The target is FlgB, a rod protein of the flagellar basal body, from Planctomycetota. Its site is mostly helical, with hydrophobic side chains lying among polar and charged ones.

Target sequence: MIGLAFGQEIDVLERTIQFAGRRHELIAHNIANLTTPNYQPRDVDPGEFRATLAEAVEKRRASHPGQWRQTSPKDTTHVKFGPESLVLNPAPAERNVMFHDRNDRDLERTMQSLTENAMMYRQAMELLRSRFATLQTAIRLRV

Starting design, a 64-residue minibinder: MSEEFLEKLLEEFEAFAKTFKKLISIYRKRYGSNSENLKILYKIAEWFEELYKQFEKEREKEEE

Modelled complex:
């Protein structure tokens, strides 16, 4: 039924919002501490998240009657997919800079991550709103 | 969409926005008023305010 396709799309968007929300807190913490001595920024690669999510979507489409939980994305070292939430286990950011005597590059990279993450969140929210509006219209016309 | 789902979504959005507002305050305090990065932060805040208004319009249509 078409509802299963919508359910999968809604789940993907919800997971994206969860990821971006959790990562936003990491990025904010990094920005607040870039000038803190010996602070080591931590983050999670959004490419890893996207790859895991895409794999789950592909398996759900290709196969077999959903298990309960249905093709939940596979946990990685850095992303744990709980039933109603998402937990991040971030890694240290690269660069073996032991001291923060040159933080300009780190700040600009962190600002870029912030912007990309905010765009990811907004886009997922806009798509989710649009999908629910479309579904409501279809229900109204049929009933 | 169910009103319950929309309400939960707006609550999550509000929490995200509060965290982001704190981030703007922290940035200004720690790094000064460097206008380039602050302009980026304010632009992002504008994006989220626009999105919130769109969700509120949808909510009002449902409750009419």
């Amino acid at each position: 039924m078409i509802g299963l396709a919508f359910g999968q799309e809604i789940d993907v968007l919800e997971r994206t919002i969860q990821f971006a929300g959790r990562r936003h807190e990491l990025i904010a913490h990094n920005i607040a501490n870039l000038t803190t001595p010996n602070y080591q920024p931590r983050d999670v690669d959004p490419g890893e998240f996207r790859a895991t999510l895409a794999e789950a979507v592909e398996k759900r489409r290709a196969s077999h009657p959903g298990q309960w939980r249905q093709t939940s994305p596979k946990d990685t070292t850095h992303v744990k997919f709980g039933p109603e939430s998402l937990v991040l286990n971030p890694a240290p950011a690269e660069r073996n800079v032991m001291f923060h005597d040159r933080n300009d590059r780190d700040l600009e990279r962190t600002m870029q991550s912030l912007t990309e993450n905010a765009m990811m969140y907004r886009q997922a929210m806009e798509l989710l709103r649009s999908r629910f509006a479309t579904l409501q219209t279809a229900i109204r016309l049929r009933v | 969409m169910s009103e319950e789902f929309l309400e939960k979504l707006l609550e999550e959005f509000e929490a995200f926005a509060k965290t982001f507002k704190k981030l703007i305050s922290i940035y200004r305090k720690r790094y000064g008023s460097n206008s380039e990065n602050l302009k980026i932060l304010y632009k992002i805040a504008e994006w989220f305010e626009e999105l919130y208004k769109q969700f509120e319009k949808e909510r009002e249509k449902e409750e009419e």

All structures and binding outcomes here are computational predictions, and none has been measured. Each design makes substitutions in the best binder so far, called the reference, which at first is the starting design.

## Positions 5 and 13

Would tyrosine in place of both Phe5 and Phe13 be a gain or a loss for binding?

Result: A predicted loss. In the reference, these first-helix rings lie against target Leu128 and Phe132, and target Tyr121 and Met125, respectively. Added hydroxyls may suit such greasy surroundings poorly, but the variant cannot be placed reliably enough to tell.

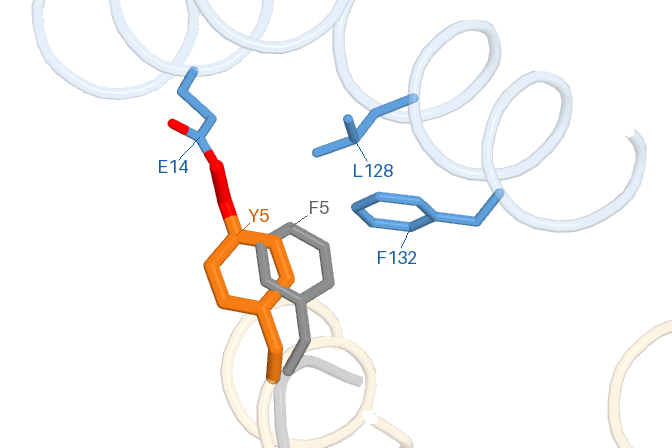
Tyrosine in place of Phe5 near target Leu128 and Phe132, with the old side chain gray, the new one orange and target residues blue. These views use one predicted model apiece and draw its polar contacts as dashes; the text goes by what most predictions agree on, which may be fewer bonds.

## Positions 12 and 23

Might asparagine in place of Glu12, with phenylalanine in place of Leu23, make a weaker binder?

Result: Far stronger, in fact, by prediction, and this becomes the reference. Glu12 only grazes the target, whereas Asn12 hydrogen-bonds to target Tyr121. Leu23 meets target Ala28, Ile31 and Leu114; the larger Phe23 reaches target Ile31, Leu34, Leu107, Thr110, Met111 and Leu114, and the binder shifts. The ring plausibly fills a hydrophobic hollow between target helices, though either substitution could be responsible.

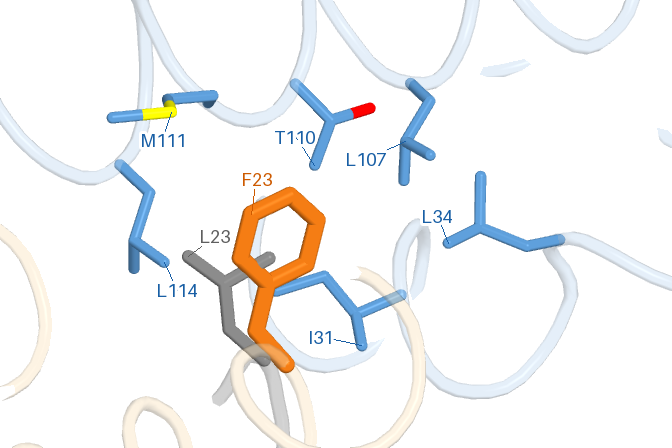
Phenylalanine in place of Leu23 among target Ile31, Leu107, Met111 and Leu114, with the old binder laid onto the new pose.

## Positions 5 and 37

Is lysine in place of Phe5, with aspartate in place of Asn37, expected to enhance or reduce affinity?

Result: Expected to do neither, so the reference stays. Lys5 gives up the ring's packing on target Ile17 and Leu128 and only brushes target Glu14. In the second helix, Asp37 keeps the contact with target Met111. The Phe5 ring appears dispensable here.

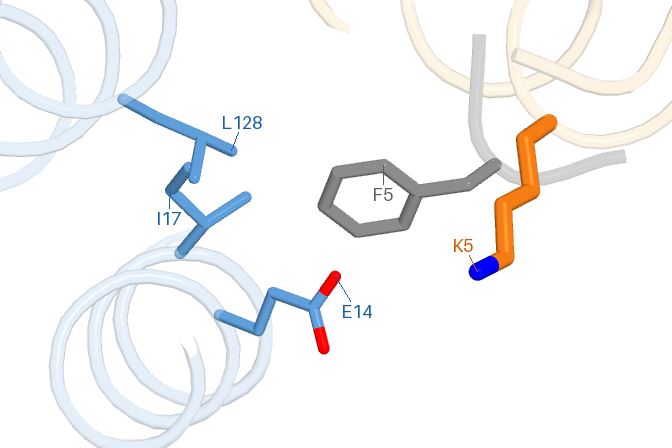
Lysine in place of Phe5, with target Glu14, Ile17 and Leu128.

## Positions 47 and 54

Does tyrosine in place of Trp47, with tryptophan in place of Gln54, weaken binding?

Result: Yes, it is predicted to. On the second helix, Tyr47 keeps target Arg122 but loses target Met119. Trp54 trades a hydrogen bond to target Arg129 for packing against that arginine and target Phe132. The new packing may not repay those losses.

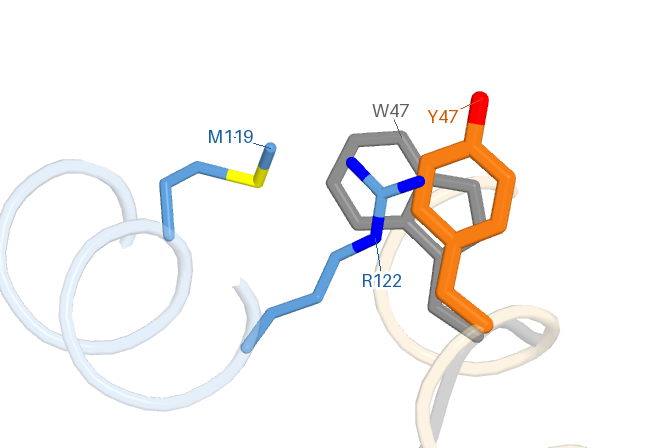
Tyrosine in place of Trp47, with target Met119 and Arg122.

## Positions 22 and 48

With tryptophan in place of Lys22 and tyrosine in place of Phe48, does the design bind more tightly or more loosely?

Result: Far more loosely, as modelled. Trp22 keeps target Ile31 and adds target Ala32, while Tyr48 gains a hydrogen bond to the backbone of target Ala118. Yet binder Asn12 loses its hydrogen bond, and binder Phe20 leaves target Thr115. Making room for larger side chains may disturb better contacts elsewhere.

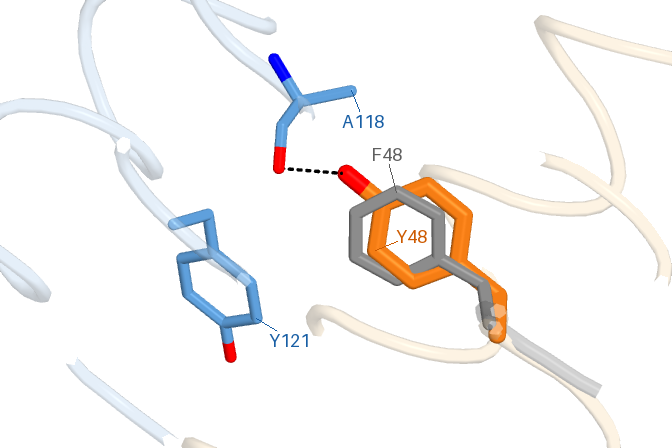
Tyrosine in place of Phe48, with target Ala118 and Tyr121.

## Positions 20 and 51

Would asparagine in place of both Phe20 and Leu51 be a gain or a loss?

Result: A large predicted loss. Phe20, on the first helix, covers target Leu114, Thr115 and Ala118, whereas small, polar Asn20 scarcely reaches the first of these. The hydrogen bond from binder Asn12 also disappears. Position 51 makes little contact either way, so the missing ring is the likelier cause.

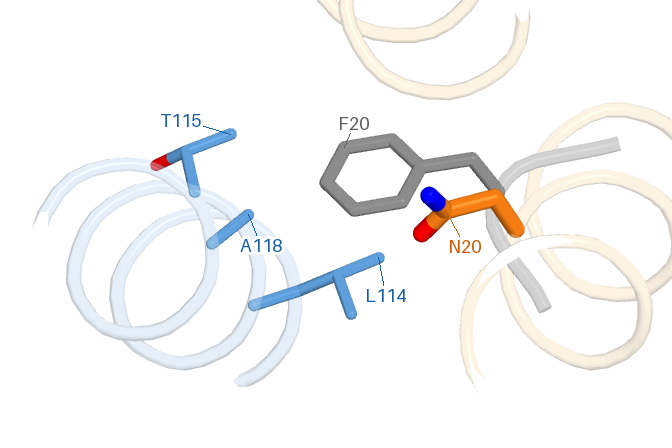
Asparagine in place of Phe20, with target Leu114, Thr115 and Ala118.

## Positions 13 and 47

Might leucine in place of Phe13, with tyrosine in place of Trp47, weaken binding?

Result: Not weaker, just about equivalent in the prediction, and neither is kept. Leu13 surrenders most of the packing on target Tyr121 and Met125. Tyr47 exchanges target Met119 for a hydrogen bond to target Glu126. The effects may both be small, or they may cancel.

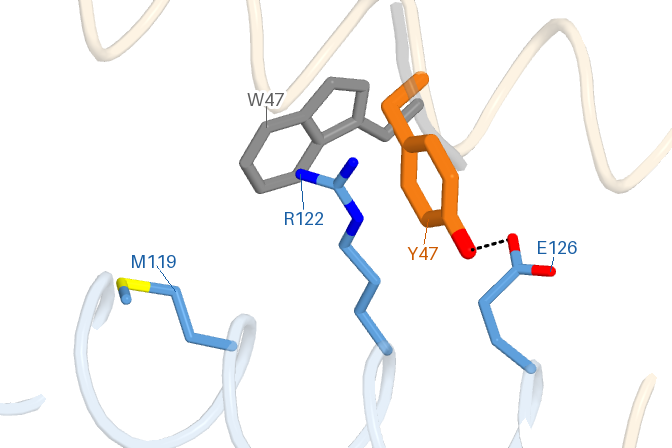
Tyrosine in place of Trp47, with target Met119, Arg122 and Glu126.

## Positions 54 and 55

Should tyrosine in place of Gln54, with glutamine in place of Phe55, enhance or reduce affinity?

Result: Neither is expected, and the reference stands. Contacts with target Met125 and Arg129 give way to Tyr54 lying against target Arg140 and Gln55 bonding to the backbone of target Ala138. This end of the second helix seems able to change partners at little cost.

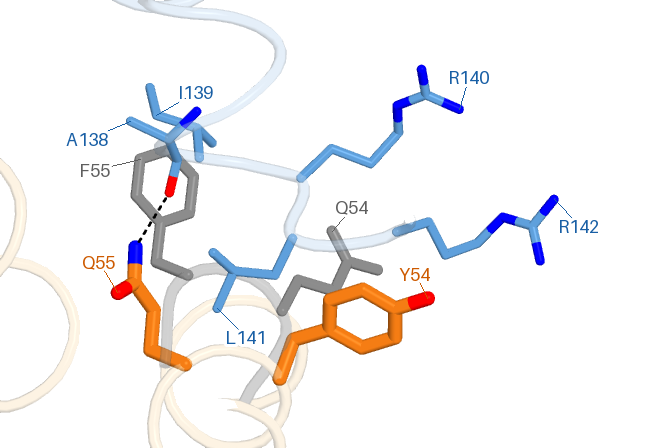
Tyrosine in place of Gln54 and glutamine in place of Phe55 near target Ala138 and Arg140, with the old binder laid onto the new pose.

## Positions 26 and 30

Does methionine in place of Ile26, with lysine in place of Arg30, make a weaker binder?

Result: Yes, weaker by prediction. Late in the first helix, position 26 still touches target Leu34, and position 30 still meets target Leu107 and forms a salt bridge with target Asp104. The contacts do not explain this loss.

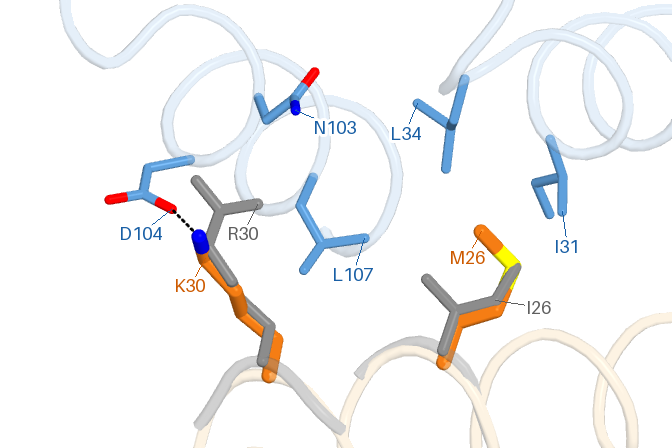
Lysine in place of Arg30 and methionine in place of Ile26, with target Leu34, Asp104 and Leu107.

## Positions 5 and 19

With lysine in place of Phe5 and isoleucine in place of Thr19, is binding tighter or looser?

Result: Computed to be far looser. Lys5 swaps its predecessor's packing for a salt bridge with target Glu14. Ile19 still rests on target His24 and Ala28 but has no hydroxyl to bond with the histidine, and binder Asn12 and Phe13 lose target Tyr121. Since Lys5 is tolerated in an earlier design, suspicion falls on Ile19.

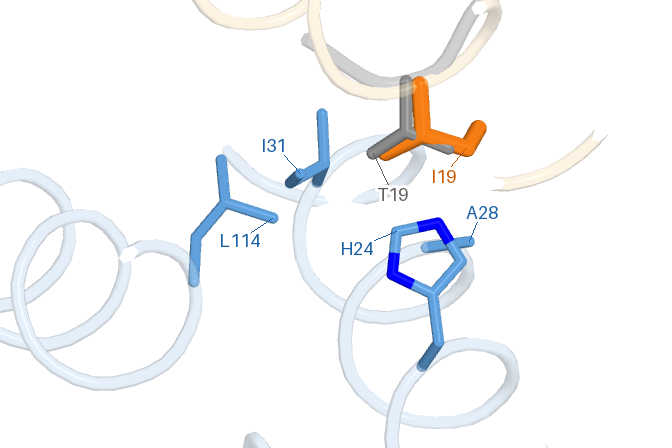
Isoleucine in place of Thr19, with target His24 and Ala28.

## Positions 1 and 12

Would valine in place of Met1, with tyrosine in place of Asn12, be a gain or a loss?

Result: A large computed loss. At the binder's tip, valine touches target Phe132 just as methionine does. Tyr12 lies against target Gly21 and Tyr121 without the asparagine's hydrogen bond, and binder Phe20 loses target Thr115. A short polar side chain probably fits position 12 better.

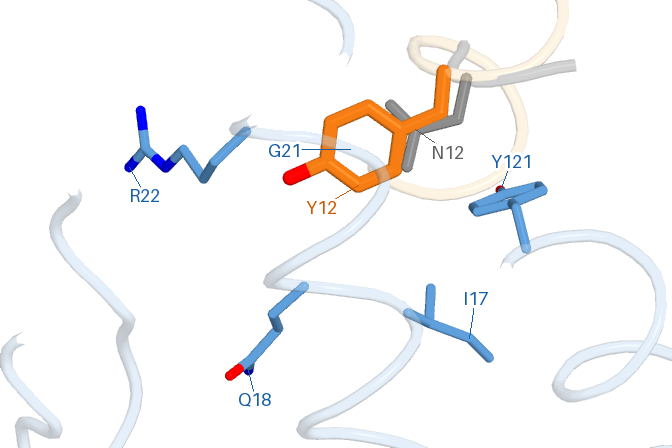
Tyrosine in place of Asn12, with target Gly21 and Tyr121.

## Positions 16 and 37

Might glutamine in place of Phe16, with tyrosine in place of Asn37, weaken binding?

Result: Yes, the prediction is much weaker. In the reference, Phe16 spans target His24, Ala118 and Tyr121, and Asn37 touches target Met111. Losing a central ring is a plausible cause, but the variant has no dependable placement from which to read new contacts.

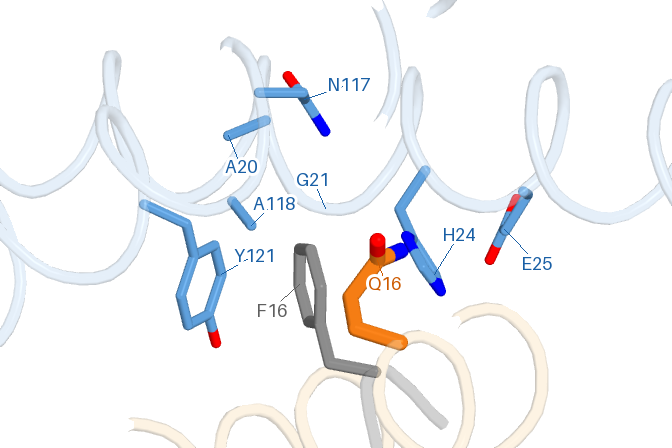
Glutamine in place of Phe16 near target His24, Ala118 and Tyr121, with the variant laid onto the reference pose.

## Positions 27 and 47

Is tryptophan in place of Tyr27, with tyrosine in place of Trp47, expected to enhance or reduce affinity?

Result: Expected to enhance it, and both pass into the new reference. Trp27 gives up a hydrogen bond to target Glu108 but spreads its broader ring over target Leu107, Glu108 and Met111. Tyr47 leaves target Met119 and bonds to target Glu126. Earlier designs with Tyr47 show no gain, which hints at Trp27 without isolating it.

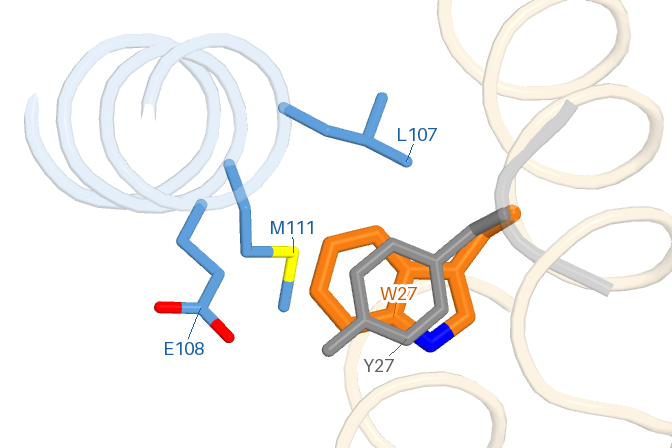
Tryptophan in place of Tyr27, with target Leu107, Glu108 and Met111.

## Positions 5 and 9

Does methionine in place of both Phe5 and Leu9 make a weaker binder?

Result: No, predicted binding is about unchanged, and the reference stays. Both positions lose target Ile17, leaving Met5 on target Glu14 and Met9 on target Met125. The start of the first helix again seems to tolerate lighter packing.

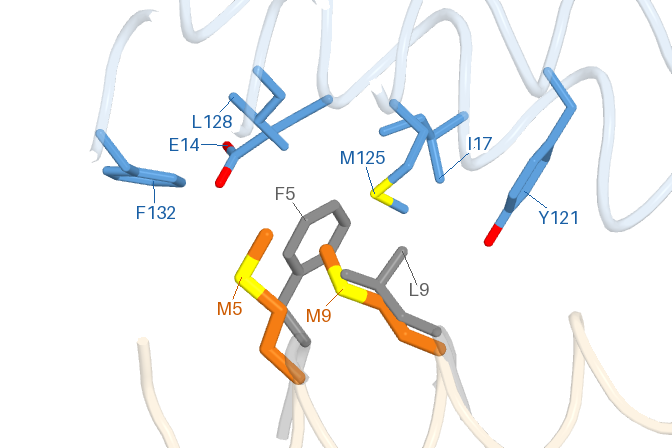
Methionine in place of Phe5 and Leu9, with target Glu14, Ile17 and Met125.

## Positions 13 and 40

With serine in place of Phe13 and leucine in place of Ile40, does the design bind more tightly or more loosely?

Result: Neither; it is modelled to bind about as well and is not kept. Ser13 makes no lasting contact, and Leu40 moves from target Met111 to target Thr115. Binder Phe48 and Leu51 pick up target Ala118 and Met125, perhaps compensating for the ring.

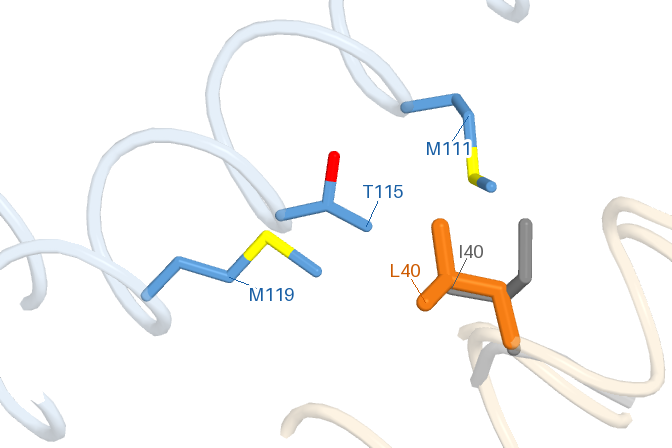
Leucine in place of Ile40, with target Met111, Thr115 and Met119.

## Positions 27 and 41

Would tyrosine in place of Trp27, with tryptophan in place of Leu41, be a gain or a loss?

Result: A predicted loss. Tyr27 merely skims target Leu107, giving up the tryptophan's broad coverage. Trp41 keeps target Met111 and adds a hydrogen bond to target Thr115. This fits a preference for Trp27, although bulk at position 41 may also hurt.

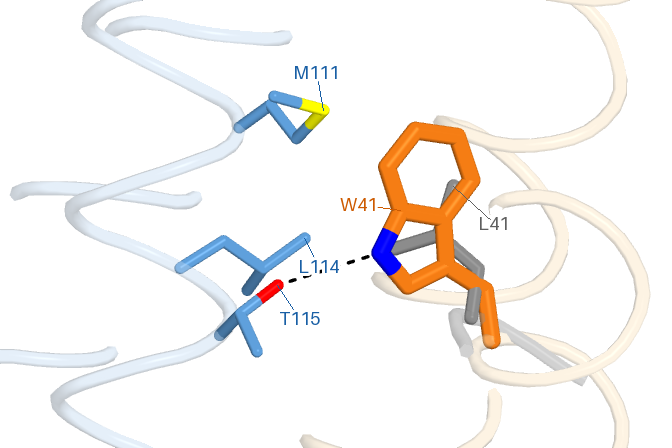
Tryptophan in place of Leu41, with target Met111, Leu114 and Thr115.

## Positions 20 and 47

Might leucine in place of Phe20, with tryptophan in place of Tyr47, weaken binding?

Result: Yes, greatly, by prediction. Leu20 holds target Leu114 but misses target Thr115 and Ala118. Trp47 regains target Met119 and loses the bond to target Glu126. Taken with the asparagine design, this suggests that position 20 needs the ring's reach as well as its hydrophobicity.

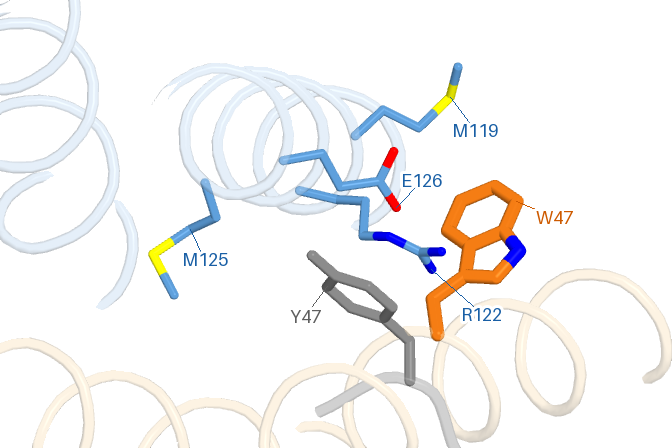
Tryptophan in place of Tyr47, with target Met119, Arg122 and Glu126.

## Positions 44 and 47

Should asparagine in place of Ile44, with aspartate in place of Tyr47, enhance or reduce affinity?

Result: Neither is expected, so the reference remains. Ile44 sits against target Thr115 and Met119, whereas Asn44 makes only glancing contacts. Asp47 loses target Glu126 but forms a salt bridge with target Arg122, which may offset the lost packing.

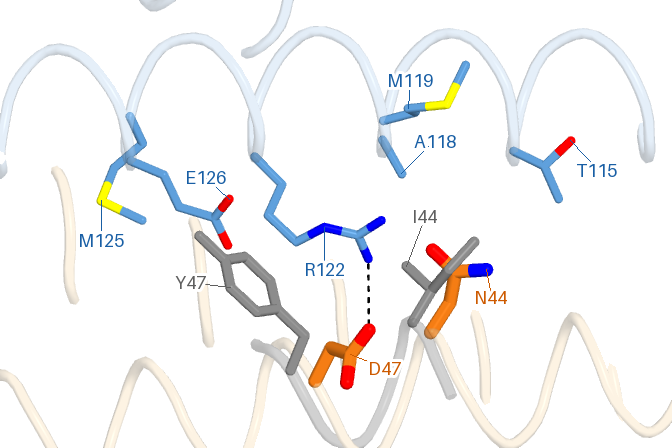
Aspartate in place of Tyr47 and asparagine in place of Ile44, with target Thr115, Met119, Arg122 and Glu126.

## Positions 12 and 23 again

Does tyrosine in place of Asn12, with leucine in place of Phe23, make a weaker binder?

Result: Yes, weaker as computed. The binder shifts, and Tyr12 trades the hydrogen bond to target Tyr121 for bonds to target Asn117 and the backbone of target Ala118. Leu23 retains only target Ile31 and Met111. The new bonds apparently cannot make up for the lost one and an emptier hollow.

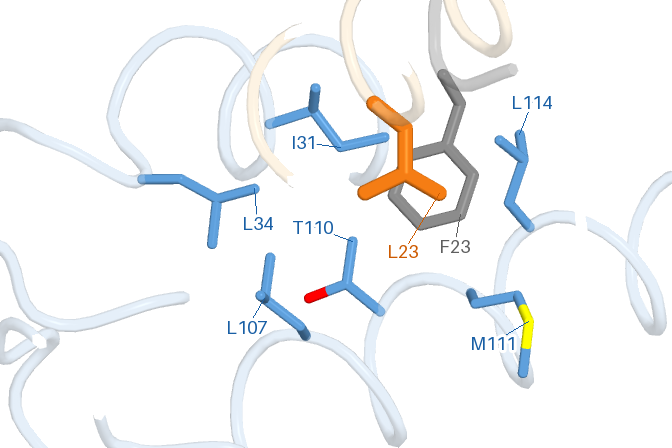
Leucine in place of Phe23, with target Ile31, Leu107, Met111 and Leu114.

## What the target wants

The best design overall, predicted to bind far better than the start, carries Asn12, Phe23, Trp27 and Tyr47: MSEEFLEKLLENFEAFAKTFKKFISIWRKRYGSNSENLKILYKIAEYFEELYKQFEKEREKEEE

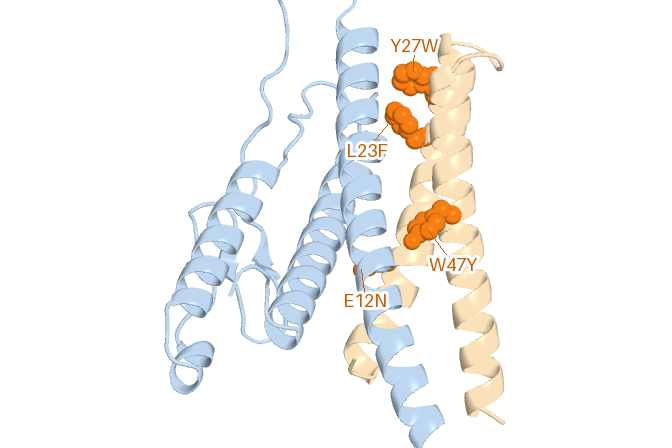
The final complex, with the target pale blue, the binder pale orange and the side chains that differ from the start as orange spheres.

The predictions favor a row of aromatic side chains on the binder's first helix: phenylalanine at 16, 20 and 23 and tryptophan at 27, covering target Ile31 and the target helix from Leu107 to Tyr121. Beside them they favor small hydrogen-bonding residues, Asn12 for target Tyr121 and Thr19 for target His24. Because the substitutions come in pairs, each assignment is an inference.

Binder positions 5 and 13 accept smaller side chains in some designs, though tyrosine at both fares worse. Position 47 can face target Arg122 with tyrosine or aspartate. The predictions disfavor shrinking the central rings or making them polar, putting tyrosine at 12, removing the hydroxyl at 19, and enlarging 22 and 48 together. Even the conservative exchange of Ile26 and Arg30 fares worse, so they favor keeping that pair as it is.